Nanobody substitutions against an ABM domain protein

The target is an ABM domain-containing protein from Alteromonadales, and the sequence used may be one domain of it. The site is a largely helical surface bordered by strand and loop residues.

Target sequence: MQVLELVTFKAKAGTSHEKIIELNELVMEKVKEFQGFIYRSLCYQSTNQSWIDVVYWQDEASAKLAQEQFMQSEVCQQLMSVIDVESTQLQHADILLSSCTQESEQSG

Starting nanobody: EVQLVESGGGLVQAGGSLRLSCAASGSIGDIVVMGWYRQAPGKQRVVVASISGRGNIEYSNSVKGRFTISRDNAKNTVYLQMNSLKPEDTAVYYCWLFNDQFKFYWGQGTQVTVSS

In silico complex, binder last:
């Protein structure tokens, strides 16, 4: 069962949008290498000044392994320095319908 | 609840060694990552070392070759062996844990002071 990973967080005071986006471009490059990665969108909600990171994984096991690998990465260390870690919320949900996920083309 | 208790800090001369311990207790769950941060006076916290539930280990460049992280799964304890200590290693060292319930926990910190 494919899994949605929804992460919400706020930036530390004084951190620019450009800095958050820049670091998250590095996060994107890292996360795309993880087994089971399908899709990612980083969003910003101006009404409550929250960032929303939407990630699709092939299954729950892939999402959990990716968490472990990301939490130990250098890019995670950089991101933690600019976000309010206490504000971070993470949820998983089963993806039942999606128009944006695509069957992986298989080699061979 | 989960509690983290650090121990083993102290004052040491440059070139010396210290071993930090961090014992986790309570409703820990499965540990995804445990590790150490440090914070020097007037500086931001920086990651020092971490160990994953699978046993994968990472170090910051500033401590590679001098520090060794290890874990005793039976005791839910992580250790940091600090050799060849330098005055720049002076900081409060904090243990942290991220578990399978997506929760972070931090200890109170233990002071390490390295005199020249």
């Amino acid at each position: 069962m494919q899994v949605l990973e929804l992460v919400t967080f706020k930036a530390k005071a004084g951190t620019s949008h450009e800095k958050i986006i820049e670091l998250n471009e590095l996060v994107m490059e890292k996360v795309k290498e993880f087994q089971g990665f399908i899709y990612r969108s980083l969003c910003y909600q101006s009404t409550n000044q929250s960032w929303i990171d939407v990630v699709y994984w092939q299954d729950e096991a892939s999402a959990k392994l990716a968490q472990e690998q990301f939490m130990q990465s250098e890019v995670c260390q950089q991101l933690m320095s600019v976000i309010d870690v206490e504000s971070t919320q993470l949820q998983h949900a089963d993806i039942l319908l999606s128009s944006c996920t695509q069957e992986s083309e298989q080699s061979g | 609840e989960v509690q983290l208790v650090e121990s083993g800090g102290g004052l040491v001369q440059a070139g010396g060694s210290l071993r930090l311990s961090c014992a986790a207790s309570g409703s820990i769950g499965d540990i995804v990552v445990m590790g150490w941060y440090r914070q020097a006076p007037g500086k931001q916290r920086v990651v020092v070392a971490s160990i994953s539930g699978r046993g994968n280990i990472e170090y910051s460049n500033s401590v590679k070759g001098r520090f060794t992280i290890s874990r005793d799964n039976a005791k839910n304890t992580v250790y940091l062996q600090m050799n060849s200590l330098k005055p720049e290693d002076t900081a409060v060292y904090y243990c942290w844990l991220f578990n399978d319930q997506f929760k972070f926990y931090w200890g109170q910190g233990t002071q390490v002071t390295v005199s020249s």

Numbering runs sequentially along each chain, not by an antibody scheme. All structures and binding effects here are computed rather than measured.

At the start, the nanobody's CDR2 makes polar contacts with the target's Glu68 and Gln72, while aromatic CDR3 residues lie against the target's Met71, Met80, Val85 and Leu90. Each design modifies the best one so far, called the reference, and is compared with it. Substitutions are always in the nanobody.

Design 1. S52Y is predicted to impair binding severely. Ser52 in CDR2 hydrogen-bonds to the target's Glu68 and rests against it. With tyrosine, the model finds no reliable placement for the nanobody, perhaps because the ring is too bulky here.

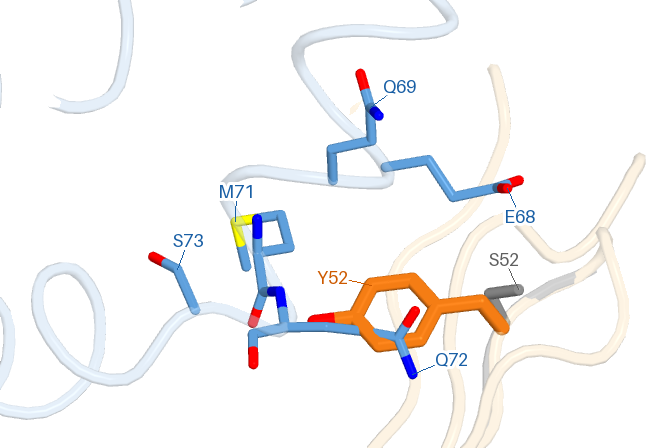
S52Y laid onto the earlier pose near the target's Glu68 and Gln72, with the old side chain gray, the new one orange and target residues blue. These views use one predicted model apiece and draw its polar contacts as dashes; only those that persist from model to model count as bonds in the text.

Design 2. For S52F with F102Y, the computed consequence is a loss in binding. Position 52 gives up its hydroxyl, while Phe102 in CDR3, which touches the target's Gln67, Leu90 and His92, acquires one. No dependable pose emerges, and the two effects cannot be separated.

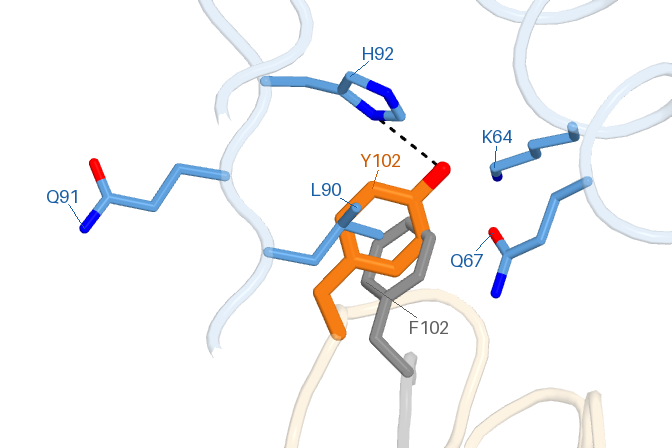
F102Y beside the target's Gln67, Leu90 and His92.

Design 3. With D30E applied, predicted binding is enhanced. Neither acid holds a steady contact from this CDR1 position. The nanobody's Phe102 gains the target's Met71 as Phe104 loses it, and Phe98 leaves the target's Gln67, but these changes do not clearly explain the gain. This design becomes the reference.

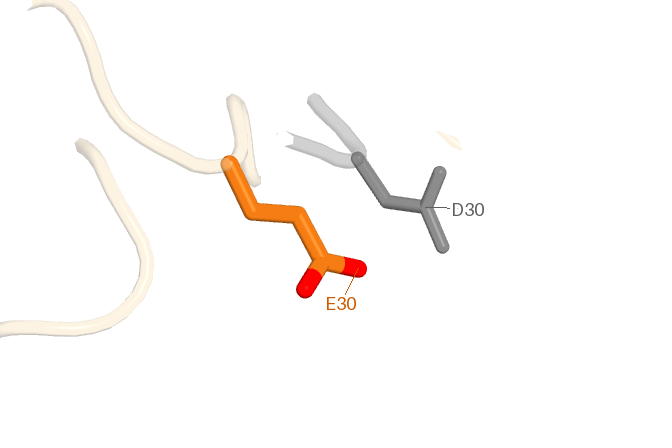
D30E, with no target residue near enough to draw.

Design 4. K103R is expected to be detrimental relative to the reference. Lys103 in CDR3 donates a hydrogen bond to the backbone of the target's Thr88. Arginine keeps the charge but finds no steady partner, and the nanobody shifts. Its broad guanidinium group may fit poorly where the compact amine sits.

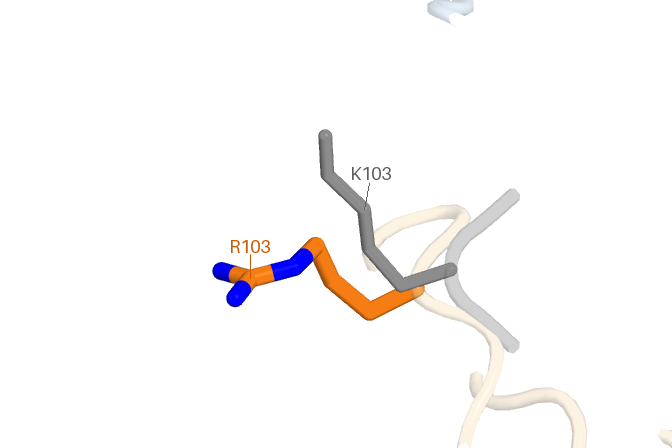
K103R, with the old binder laid onto the new pose and no target residue near enough to draw.

Design 5. S50R with N56P greatly impairs modelled binding. Ser50 and Asn56 in CDR2 both hydrogen-bond to the target's Gln72, and the variant has no trustworthy pose. Arginine may crowd the site, and proline has no hydrogen to donate, so either could be responsible.

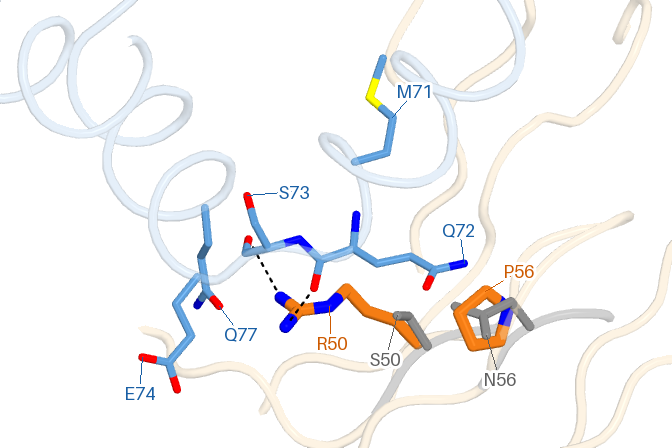
S50R and N56P around the target's Met71, Gln72 and Glu74.

Design 6. For I51R, the predicted result is a loss. Both side chains only graze the target's Gln72, while the nanobody's Phe104 replaces Phe102 against the target's Met71. Position 51 usually faces a nanobody's core, where a charge could unsettle CDR2.

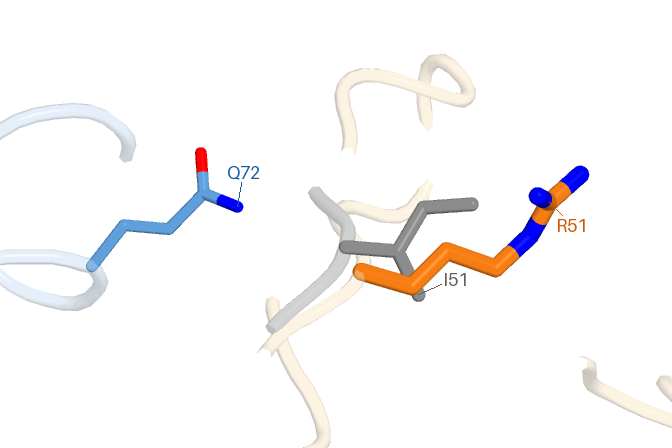
I51R near the target's Gln72.

Design 7. With I51Y applied, computed binding is reduced. Tyrosine also scarcely reaches the target's Gln72. The pose moves, and the nanobody's Ser52 and Val32 lose their packing against the target's Glu68 and Gln67, respectively. Again the effect seems indirect.

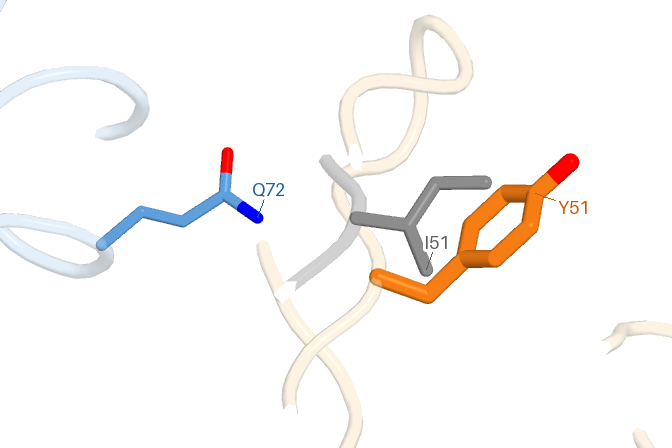
I51Y near the target's Gln72.

Design 8. G53S is expected to be highly beneficial. Gly53 in CDR2 only brushes the target's Glu68, and serine has no lasting contact. Elsewhere, framework Val47 gains packing and a backbone hydrogen bond with the target's Glu74, and the nanobody's Phe104 reaches the target's Gln77. Replacing flexible glycine may steady the loop and reseat the nanobody. The reference now carries D30E and G53S.

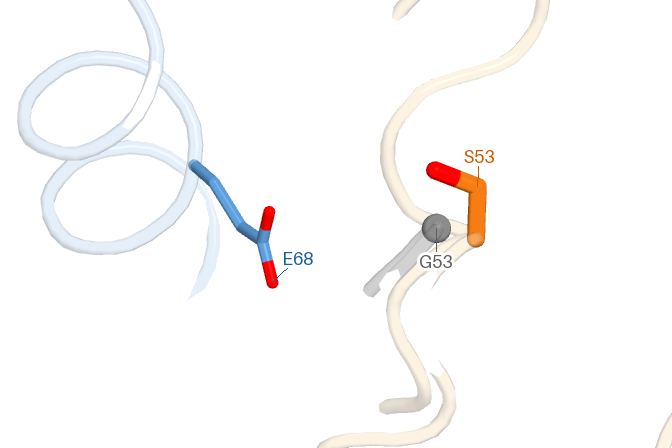
G53S near the target's Glu68.

Design 9. V32H with I51V is predicted to impair binding. Val32 in CDR1 rests on the target's Glu68 and Met71, whereas histidine keeps only Met71. Position 51 remains at the fringe of the target's Gln72. The lost packing may matter, but neither substitution is tested alone.

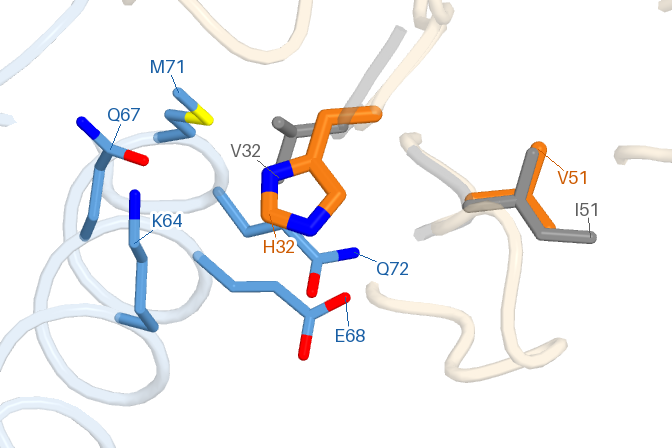
V32H and I51V near the target's Glu68, Met71 and Gln72.

Design 10. For S52L, the modelled consequence is a large loss. Leucine lies against the target's Glu68 and Gln72 but cannot make serine's hydrogen bond to Glu68, and the nanobody's Val33 loses touch with Gln72. In this setting, the added nonpolar contact apparently fails to compensate.

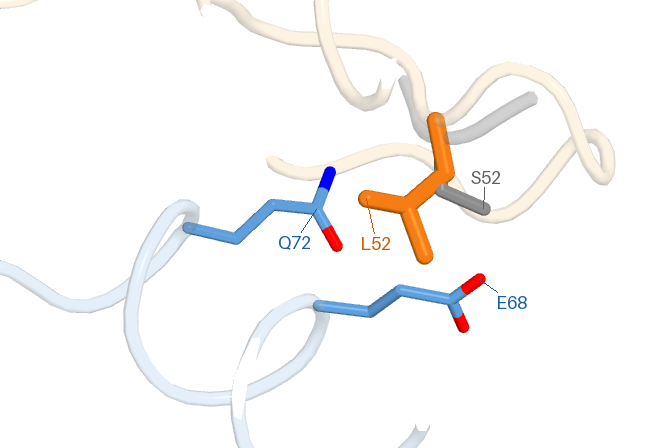
S52L beside the target's Glu68 and Gln72.

Design 11. With E58K applied, predicted binding is essentially maintained. Both long CDR2 side chains lie against the target's Gln72, although lysine brings a like charge near the target's Lys30. The contact seems to depend little on charge. The reference is unchanged.

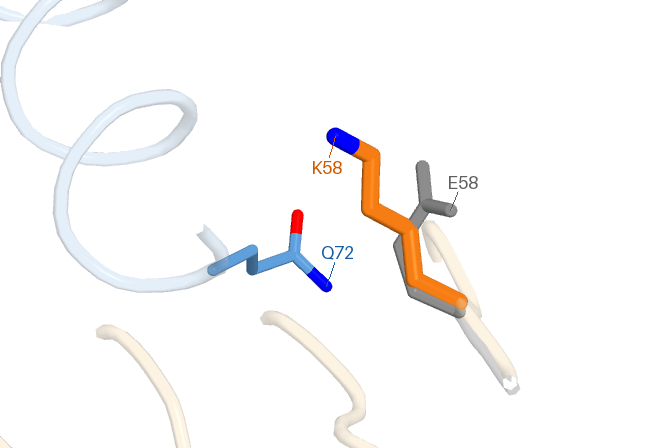
E58K beside the target's Gln72.

Design 12. F102Q is expected to be highly detrimental. The nanobody's Phe102 nestles against the target's Phe70 and Met71, while glutamine touches Leu90 instead. The pose shifts, and the nanobody's Val47 loses the target's Glu74. A polar amide is probably a poor replacement for a ring in this hydrophobic patch.

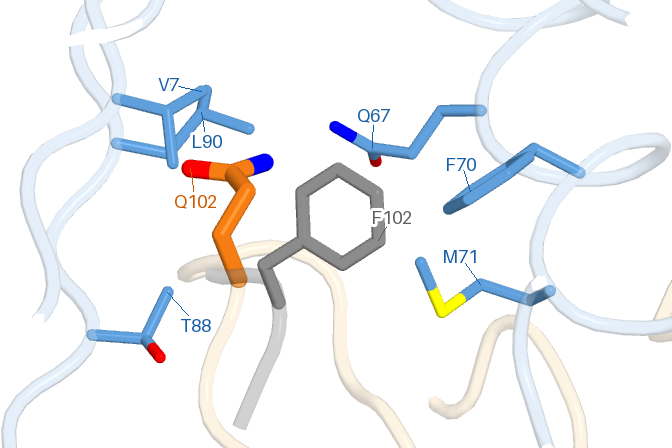
F102Q among the target's Phe70, Met71 and Leu90.

Design 13. I51F with F104L sharply impairs computed binding. Position 51 still makes little contact. In CDR3, Phe104 spans the target's Gln77, Met80 and Val85, but leucine misses Gln77. The nanobody's Val47 and Trp106 also lose the target's Glu74 and Val85, respectively. Either substitution could contribute.

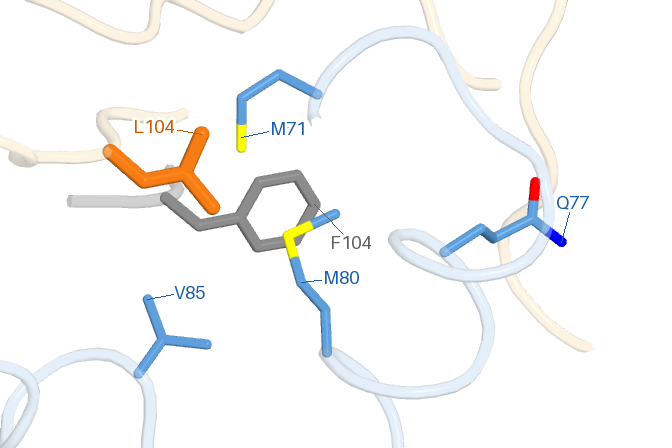
F104L beside the target's Gln77, Met80 and Val85.

Design 14. For D100L with F104K, the predicted result is a large loss. Position 100 in CDR3 keeps its backbone hydrogen bond to the target's Gln67. Lys104 hydrogen-bonds to the target's Gln77 but abandons Met80 and Val85, and the nanobody's Val47 and Lys103 lose their hydrogen bonds. Lost hydrophobic cover is a plausible cause, though D100L may share the blame.

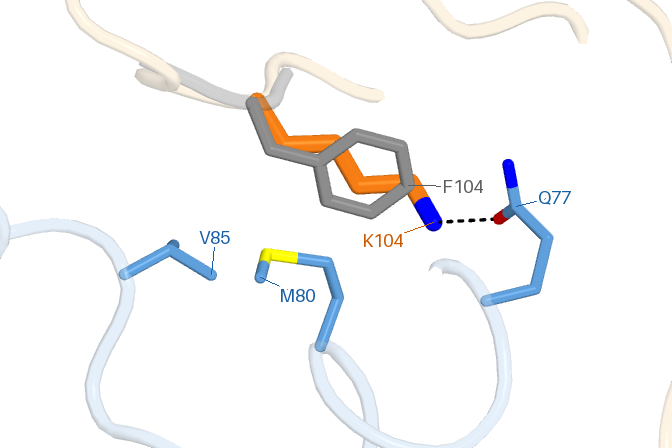
F104K beside the target's Gln77, Met80 and Val85.

Design 15. With V32L and E58F applied, modelled binding is greatly reduced. Leu32 leaves the target's Glu68 and Met71 for Lys64, and Phe58 hardly reaches the target's Gln72. The nanobody moves, and its Glu30 forms a salt bridge with the target's Lys64. That apparently cannot offset the loss of Val47's contacts with the target's Glu74 and of Asn56's side-chain bond to Gln72.

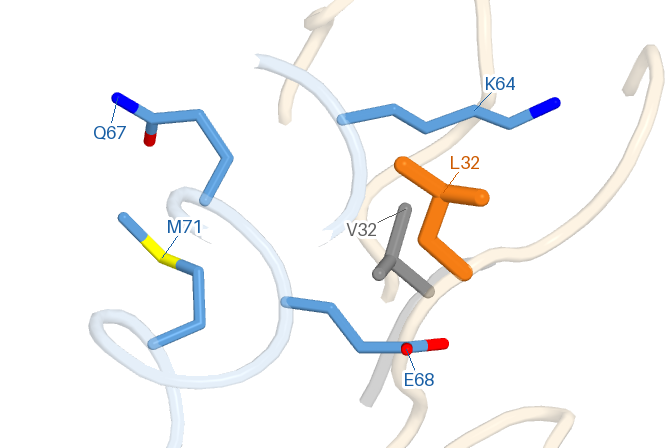
V32L near the target's Lys64, Glu68 and Met71.

Design 16. K103R, now in the presence of G53S, is expected to be detrimental. Lys103 here hydrogen-bonds to the backbone of both Glu86 and Thr88 on the target. Arginine only skims them, and the nanobody's Val47 loses its bond to the target's Glu74. As in design 4, geometry seems to matter beyond charge.

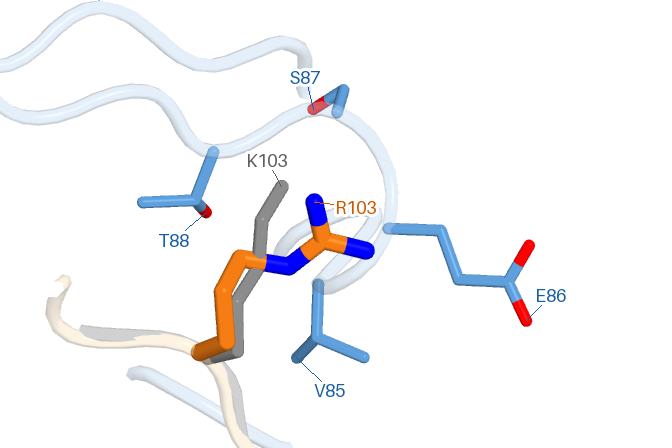
K103R near the target's Val85, Glu86 and Thr88.

Design 17. V33H is predicted to impair binding severely. Val33 in CDR1 sits against the target's Met71 and Gln72, and with histidine the model cannot place the nanobody reliably. The ring may be too large or too polar.

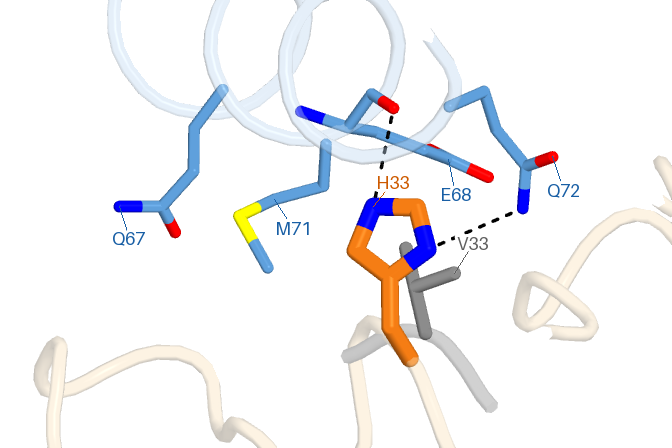
V33H near the target's Met71 and Gln72.

Design 18. For V33F, the computed consequence is a large loss. Phenylalanine keeps the nonpolar character of Val33, yet also yields no reliable pose. Taken with histidine, this suggests limited room beside the target's Met71 and Gln72.

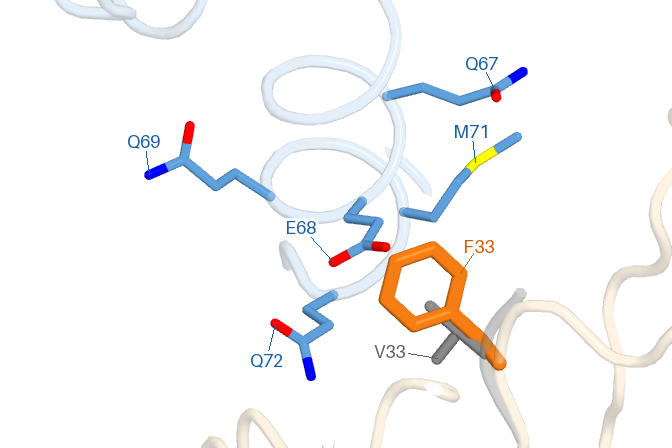
V33F near the target's Met71 and Gln72.

Design 19. With S52L and F104Y applied, predicted binding is enhanced. Leu52 again trades the hydrogen bond to the target's Glu68 for packing on Glu68 and Gln72. Tyr104 keeps the ring against the target's Gln77, Met80 and Val85 and adds a hydrogen bond to Gln77, while the nanobody's Phe102 reaches the target's Val7. Because S52L alone does much worse than this same reference, the gain appears to come from F104Y, though the two may interact. Both are carried forward.

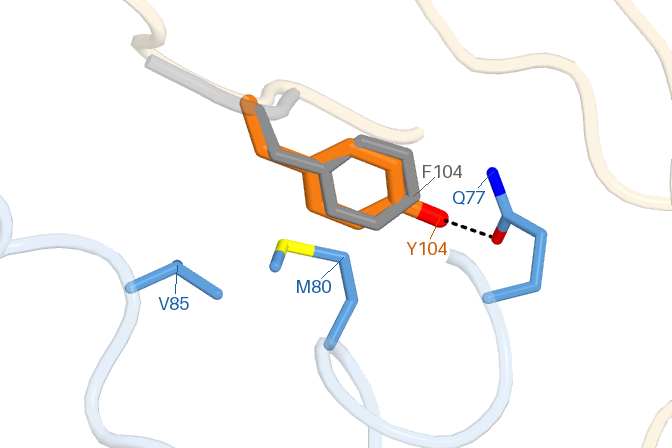
F104Y beside the target's Gln77, Met80 and Val85.

Design 19 is the best overall. It carries D30E, S52L, G53S and F104Y, has a confidently modelled interface, and is predicted to bind far better than the starting nanobody.

Final nanobody: EVQLVESGGGLVQAGGSLRLSCAASGSIGEIVVMGWYRQAPGKQRVVVASILSRGNIEYSNSVKGRFTISRDNAKNTVYLQMNSLKPEDTAVYYCWLFNDQFKYYWGQGTQVTVSS

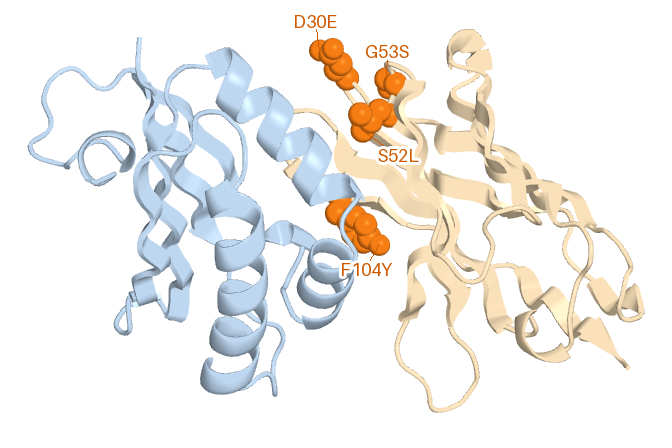
The final complex, with the target pale blue, the nanobody pale orange and side chains that differ from the start as orange spheres.

The predictions favor an aromatic CDR3 over the target's hydrophobic surface. The nanobody's Phe98 covers the target's Met71, Cys76 and Met80, and Phe102 lies among Val7, Phe70, Met71, Thr88 and Leu90. Position 104 does best with tyrosine, which combines packing with a hydrogen bond to the target's Gln77, and position 103 with lysine, which reaches the target's backbone at Thr88.

Polar contacts complete the site: the nanobody's Ser50 and Asn56 with the target's Gln72, Arg54 with Glu68, and the Val47 backbone with Glu74. The predictions also favor compact valines at 32 and 33, isoleucine at 51, and Glu30 and Ser53, which seem to act indirectly. Position 58 tolerates either charge, and Leu52 appears in an improved design only alongside Tyr104.

They disfavor rings at 33 and 52, arginine at 103, and giving up the rings at 102 and 104, although the evidence against non-aromatic residues at 104 comes only from paired substitutions.